Client: A tryptophan sits on a strand of my target, an RNA-binding S4 domain-containing protein from bacteria. What suits the surface around it?

The target is: MRQTETRECWVDALPVTLQQFLKLADIVSSGGEAKWRIGEGEVRVNGAVELRRSRKLQAGDQVAVDGIAHVLLVSIGAAPEGVEDEPLDD

The starting minibinder, 94 residues long, is: GPPLSKEELEKLFDKVEKGEMTLNEFLNKLERYDPKMARAIRIVIFVEMAKQGITPSDREKNIAIVKVLREAFKKGLSKEEIAKKLKEKIKELQ

Predicted starting complex, target first:
């Protein structure tokens, strides 16, 4: 049962790449570790192995590593100081 | 941002059901109508879709889910009742 666990993982803004998400969710400790694990096929996104560390994620994406599905959720209302000429979900 | 009116919300439902707006776009705009409700709905939908192995970008399934949400809002259902109906629908869609 432990390897089929689902966890909520909140980010404060998009876009977030797969590599960034693994670091933000504390799944890996460094970008180098993320690159290695993604390249080895250890990471699935929405049920399919994802080899692109630069893959942009969306809310609801399911990032599976080590038997845990990490569901990406977004906190709306993060600071608007960034430039968002092309909103992620407009 | 500014609160959404009920009239604006109905237009958003129309856009999603016509395939002109994604589920994520809809949920982001729903935040302006009722942020606590939008957060609860987002969690229920995406977590249950993950449990059922449904890709979050499946447009046809997303439209079906939004139709249930629209009906629930029309009936004035509580947050708990909405969550129940969404979970039931998503389990049917797998």
């Amino acid at each position: 049962m432990r390897q089929t666990e689902t966890r909520e993982c909140w980010v404060d803004a998009l876009p977030v790449t797969l590599q960034q998400f693994l670091k933000l969710a504390d799944i890996v400790s460094s970008g180098g570790e993320a690159k290695w694990r993604i390249g080895e096929g250890e990471v699935r996104v929405n049920g399919a192995v994802e080899l692109r560390r630069s893959r942009k994620l969306q809310a609801g994406d399911q990032v599976a590593v080590d038997g845990i599905a990490h569901v990406l959720l977004v906190s709306i209302g993060a600071a608007p100081e960034g430039v968002e000429d092309e909103p992620l979900d407009d | 941002g500014p609160p959404l009116s009920k009239e604006e919300l109905e237009k958003l439902f129309d856009k999603v059901e016509k395939g002109e707006m994604t589920l994520n776009e809809f949920l982001n705009k729903l935040e302006r109508y009722d942020p606590k409700m939008a957060r609860a709905i987002r969690i229920v939908i995406f977590v249950e879709m993950a449990k059922q192995g449904i890709t979050p970008s499946d447009r046809e399934k997303n439209i079906a889910i939004v139709k249930v949400l629209r009906e629930a809002f029309k009936k004035g259902l509580s947050k708990e009742e909405i969550a129940k109906k969404l979970k039931e629908k998503i389990k049917e869609l797998q």

Consultant: Every structure and outcome here is a model's prediction, plausible but untested by experiment. Each trial makes replacements in the best binder so far, the template, and is judged against it.

Client: Take Q to R at position 52 with P to A at position 56.

Consultant: Q52 is in helix 3 and P56 in a loop, their contacts unknown because the starting binder has no reliable placement. The pair underperforms in silico. The variant cannot be placed either, so no structural reason emerges.

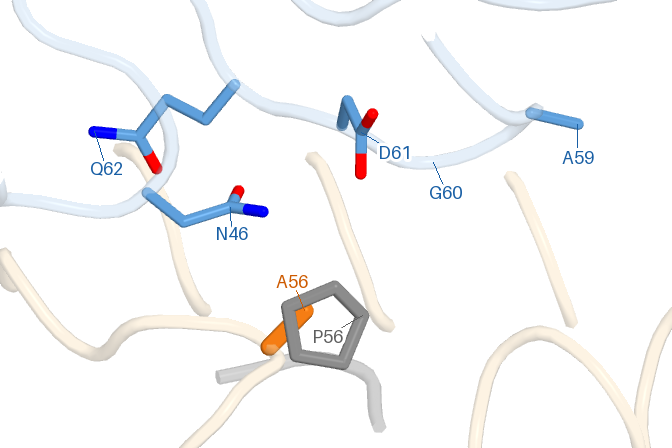
P to A at position 56 near target N46, A59, G60, D61 and Q62, with the old side chain gray, the new orange and target residues blue. Throughout, dashed lines are the polar contacts of just the one model drawn; the text counts only contacts that most of the models share.

Client: What about N to M at position 24 with F to T at position 46?

Consultant: These lie in helices 2 and 3, without known partners. The combination is computed to be unfavorable, and its docking remains uncertain.

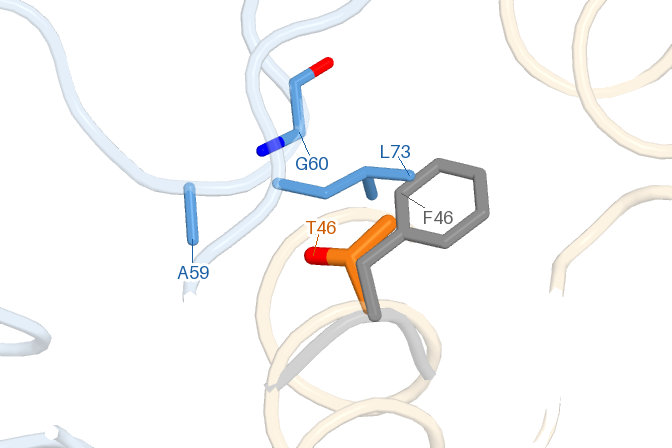
F to T at position 46, designs overlaid, near target A59, G60 and L73.

Client: And E to D at position 31, V to L at position 47 and A to R at position 50?

Consultant: E31 belongs to helix 2 and the others to helix 3, none with assignable contacts. This variant underperforms in silico, with no dependable pose to explain why.

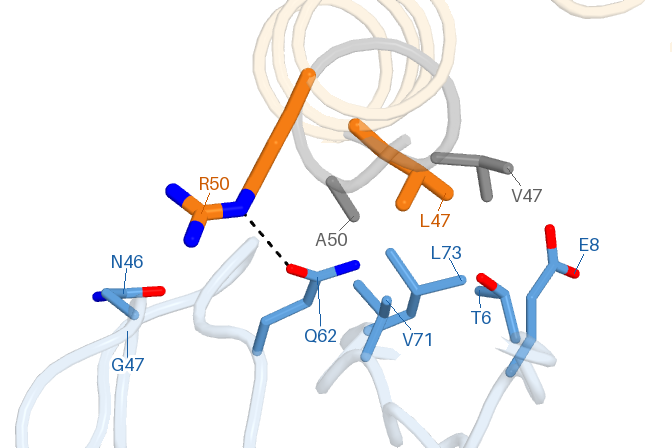
A to R at position 50 and V to L at position 47, near target T6, E8, Q62 and V71.

Client: K to G at position 29 with F to E at position 46?

Consultant: The partners of these residues, in helices 2 and 3, are also undefined. The computed effect is unfavorable. Glycine can destabilize a helix, but neither replacement can be singled out.

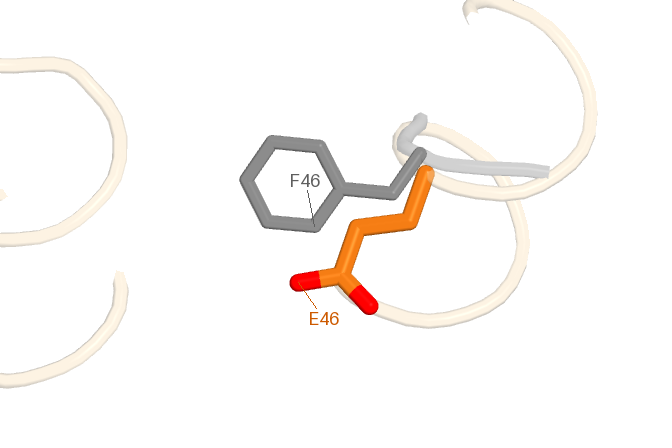
F to E at position 46, designs overlaid.

Client: What does R to E at position 42 do?

Consultant: R42, in helix 3, has no established partner. The replacement outperforms the start by a wide margin in silico and becomes the template. The binder now has a credible pose, though E42 only grazes target A59. Removing a long, positive side chain may therefore matter more than any contact glutamate adds.

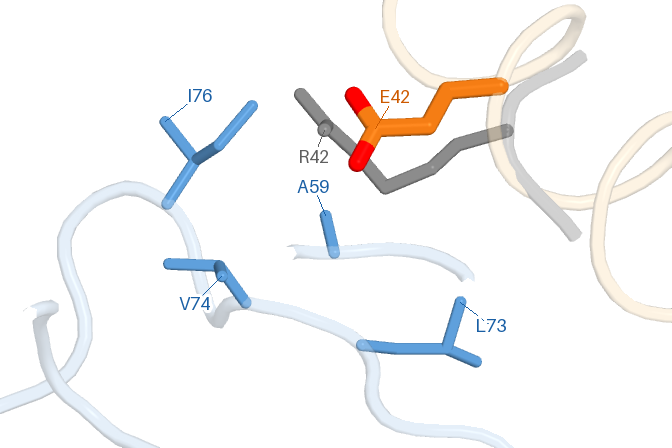
R to E at position 42, near target A59, L73, V74 and I76.

Client: And F to G at position 46?

Consultant: F46 rests against target A59, G60 and L73. Its replacement is computed to be strongly unfavorable. The pose becomes uncertain, probably because glycine leaves this nonpolar patch uncovered and may loosen helix 3.

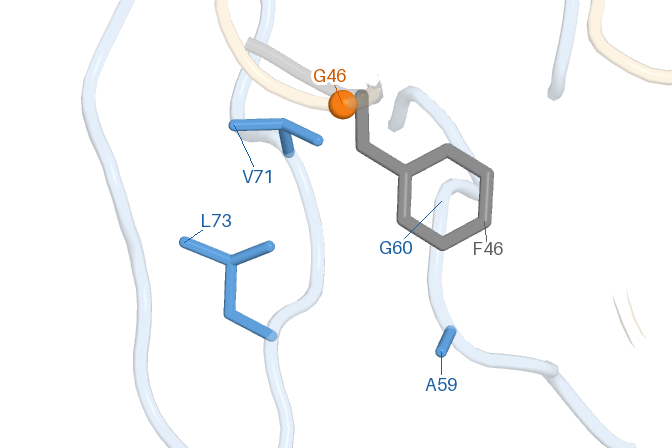
F to G at position 46, designs overlaid, near target A59, G60, V71 and L73.

Client: How about N to D at position 24 with Q to E at position 52?

Consultant: N24 hydrogen-bonds to the backbone of target A59, while Q52 brushes target R2. The pair underperforms in silico. E52 gains a salt bridge with R2, but D24 only skims target Q58 and A59, and binder R39 leaves target W10. Aspartate lacks asparagine's hydrogen-bond donor, which may contribute.

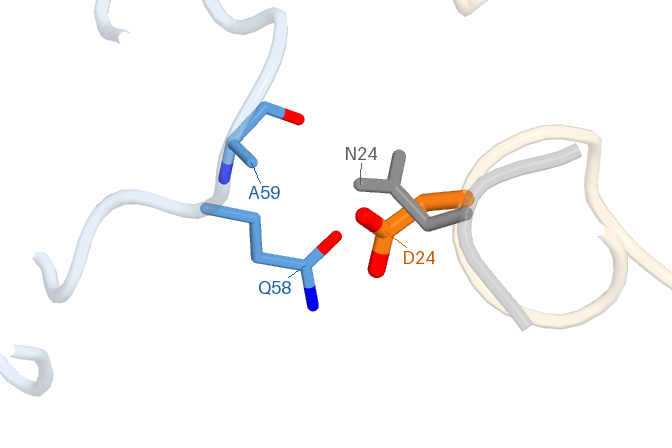
N to D at position 24, near target Q58 and A59.

Client: F to N at position 46 with A to N at position 50?

Consultant: F46 covers target A59, G60 and L73, and A50 meets target Q62 and V71. In silico, this underperforms badly. No trustworthy pose survives, suggesting that polar amides substitute poorly for this nonpolar face of helix 3.

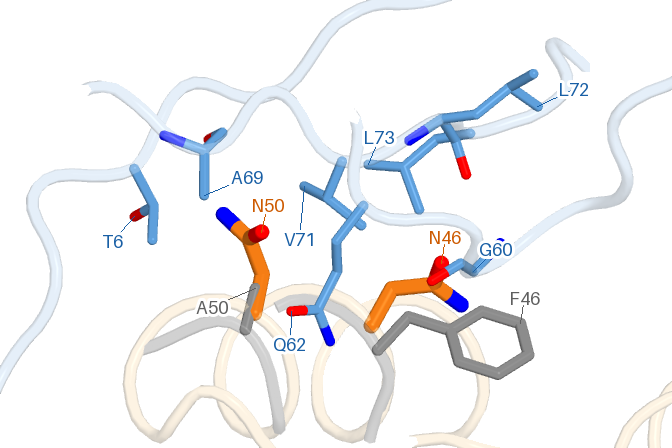
F to N at position 46 and A to N at position 50, designs overlaid, near target G60, Q62, V71 and L73.

Client: What happens with I to K at position 43?

Consultant: I43, in helix 3, leans on target W10. Lysine is computed to be favorable and is carried forward. It lies against target E8, W10 and L73 and forms a salt bridge with E8, so its hydrocarbon stem and charged tip both seem useful. The pose shifts: binder E42 gains target L73 and a hydrogen bond to the target V74 backbone, while binder R39 loses its own bond there.

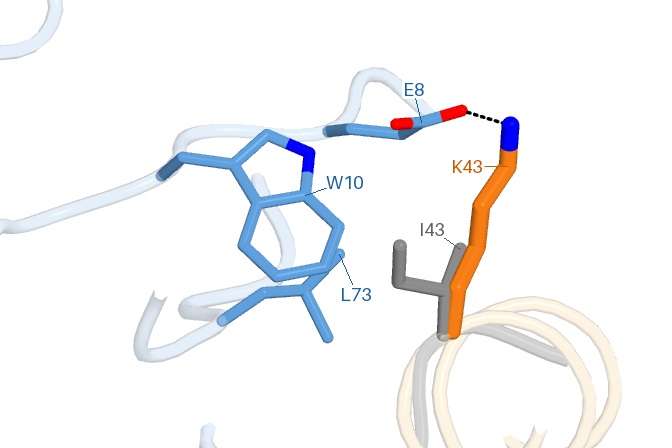
I to K at position 43, designs overlaid, near target E8, W10 and L73.

Client: And K to E at position 36?

Consultant: K36, in helix 3, makes no lasting target contact. The replacement is computed to be about neutral, so the template stays. E36 finds no partner either, which probably explains the indifference to charge.

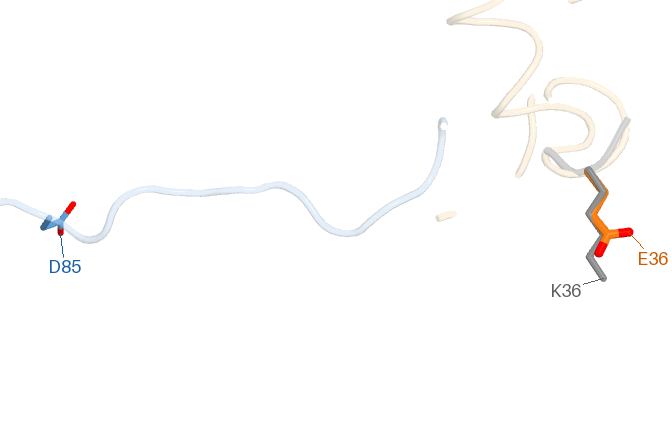
K to E at position 36, with target D85.

Client: S to N at position 57?

Consultant: This loop serine has no steady partner on the target. The variant roughly matches the template in silico and is set aside. N57 is similarly unengaged, and a new hydrogen bond from binder R39 to target S75 brings no evident advantage.

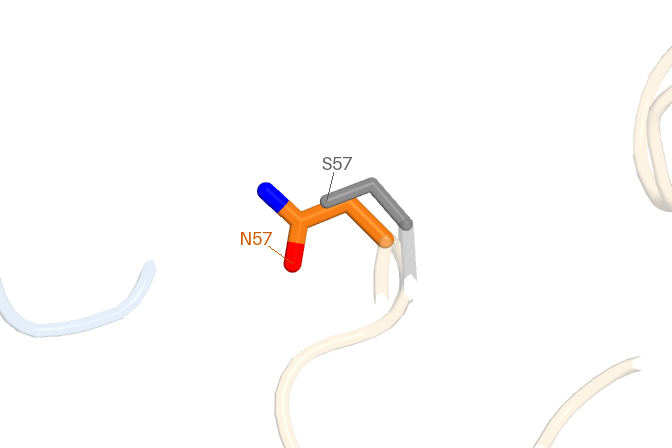
S to N at position 57.

Client: What about E to G at position 31, Q to R at position 52 and S to N at position 57?

Consultant: E31 lies against target I76, Q52 grazes target R2, and S57 is free of steady contact. The set outperforms in silico and becomes the template. None of the new residues holds the target steadily, but the pose shifts and binder V47 meets target E8. The contacts do not clearly explain the gain.

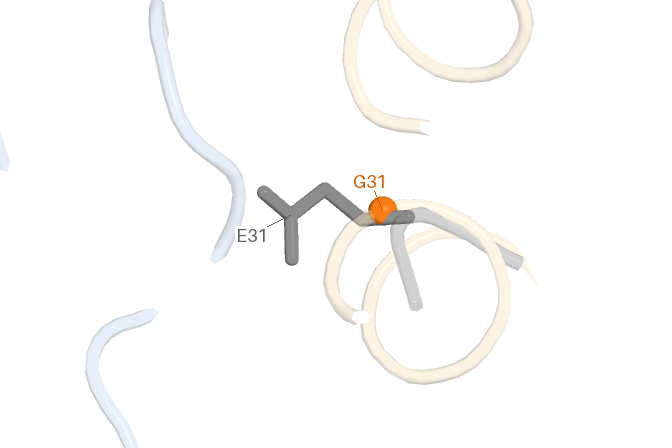
E to G at position 31, designs overlaid.

Client: And K to I at position 43?

Consultant: K43 touches target W10 and L73 and pairs with target E8. Reverting is computed to be unfavorable. I43 keeps only W10, and binder E42 loses target L73 and its bond to the target V74 backbone. This supports the idea that lysine also helps position its neighbor.

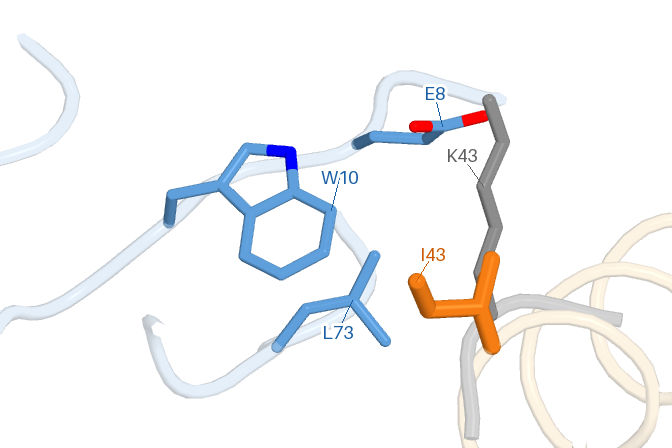
K to I at position 43, near target E8, W10 and L73.

Client: How does N to K at position 24 fare?

Consultant: N24 sits against target A59 and hydrogen-bonds to its backbone. Lysine underperforms by a large margin in silico. It touches target Q58 and A59 but bonds to Q58 instead, while binder E42 loses target L73 and the V74 backbone bond. Accommodating lysine may disturb the seating of helix 3.

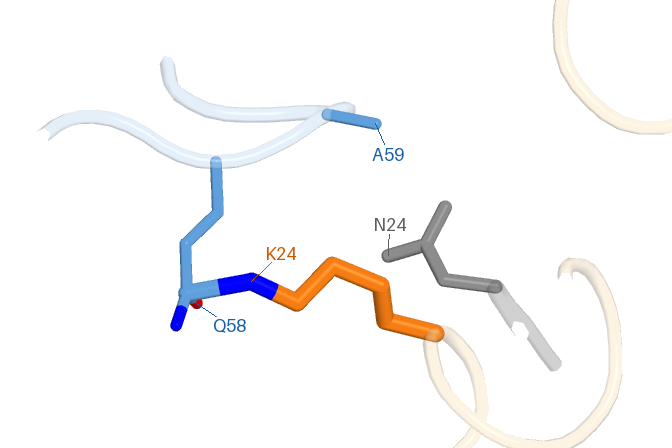
N to K at position 24, near target Q58 and A59.

Client: N to M at position 24 with K to E at position 51?

Consultant: N24 has that bond to target A59, and K51, in helix 3, lightly touches target R2 and T6. Together the replacements are computed to be favorable, and both enter the template. M24 spans target A59 and I76, and E51 rests on T6. In the shifted pose, binder R39 meets I76 and bonds to its backbone. Nonpolar packing may repay the lost asparagine bond, and glutamate may suit the vicinity of R2, but their contributions cannot be separated.

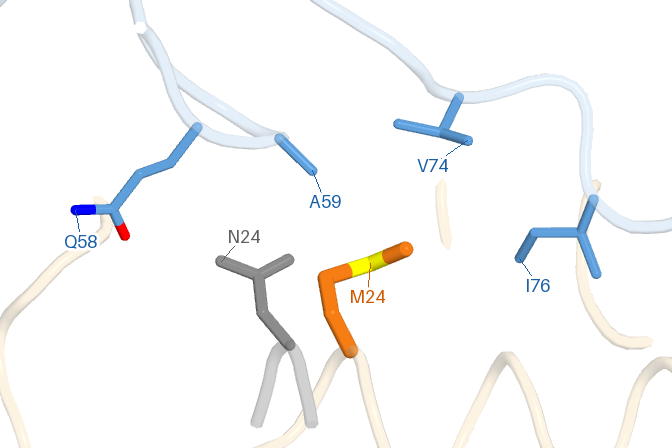
N to M at position 24, near target Q58, A59, V74 and I76.

Client: What of M to R at position 49, A to K at position 50 and N to K at position 57?

Consultant: A50 nestles against target Q62, which M49 just reaches, and N57 now skims target Q58 and D61. The computed result is highly unfavorable. The binder can no longer be placed reliably, perhaps through crowding at position 50 or the added positive charge.

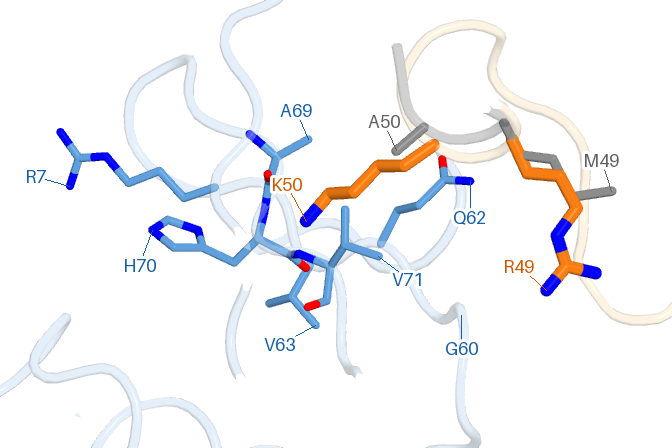
A to K at position 50 and M to R at position 49, designs overlaid, near target G60, Q62 and V71.

Client: And E to Y at position 42?

Consultant: E42 lies along target L73, V74 and I76, bonding to the V74 backbone. Tyrosine greatly underperforms in silico. It keeps that bond and reaches target W10, but the pose shifts. Helix 2 gains contacts at target I76 and G77, while binder A38 loses I76 and binder R39 loses target S75 and its I76 backbone bond. Like the original arginine, tyrosine may be too large here.

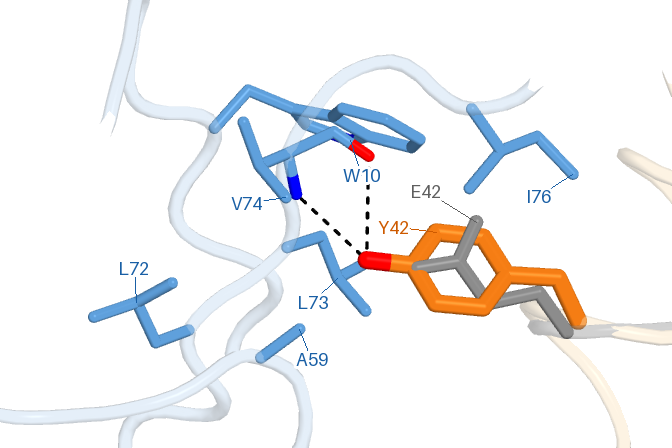
E to Y at position 42, designs overlaid, near target W10, L73, V74 and I76.

Client: Where does that leave the design?

Consultant: The overall best carries M24, G31, E42, K43, E51, R52 and N57. It far outperforms the start in silico, with a confidently predicted interface.

Its sequence is: GPPLSKEELEKLFDKVEKGEMTLMEFLNKLGRYDPKMARAIEKVIFVEMAERGITPNDREKNIAIVKVLREAFKKGLSKEEIAKKLKEKIKELQ

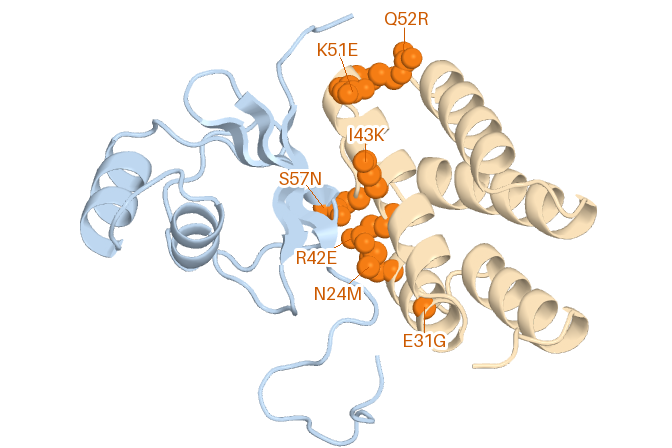
The whole final complex, target pale blue and binder pale orange, with side chains that differ from the start as orange spheres.

Client: So what does this target want from a binder?

Consultant: The predictions favor an interface carried by helix 3. Position 42 suits glutamate, beside target L73, V74 and I76. Position 43 suits lysine, crossing target W10 to pair with target E8. Position 46 suits a nonpolar ring over target A59, G60 and L73. A small residue at position 50 seems preferable against target Q62, though that evidence comes from combined replacements.

Around this core, binder M24, A38 and R39 gather on target I76, and binder E51 meets target T6. In the binder's loop, the I54 backbone bonds to target Q62, and P56 rests on target N46 and G60.

The predictions argue against arginine or tyrosine at position 42, isoleucine at 43, glycine at 46 and lysine at 24. More tentatively, they also discourage aspartate at 24, polar residues at 46 and larger side chains at 50.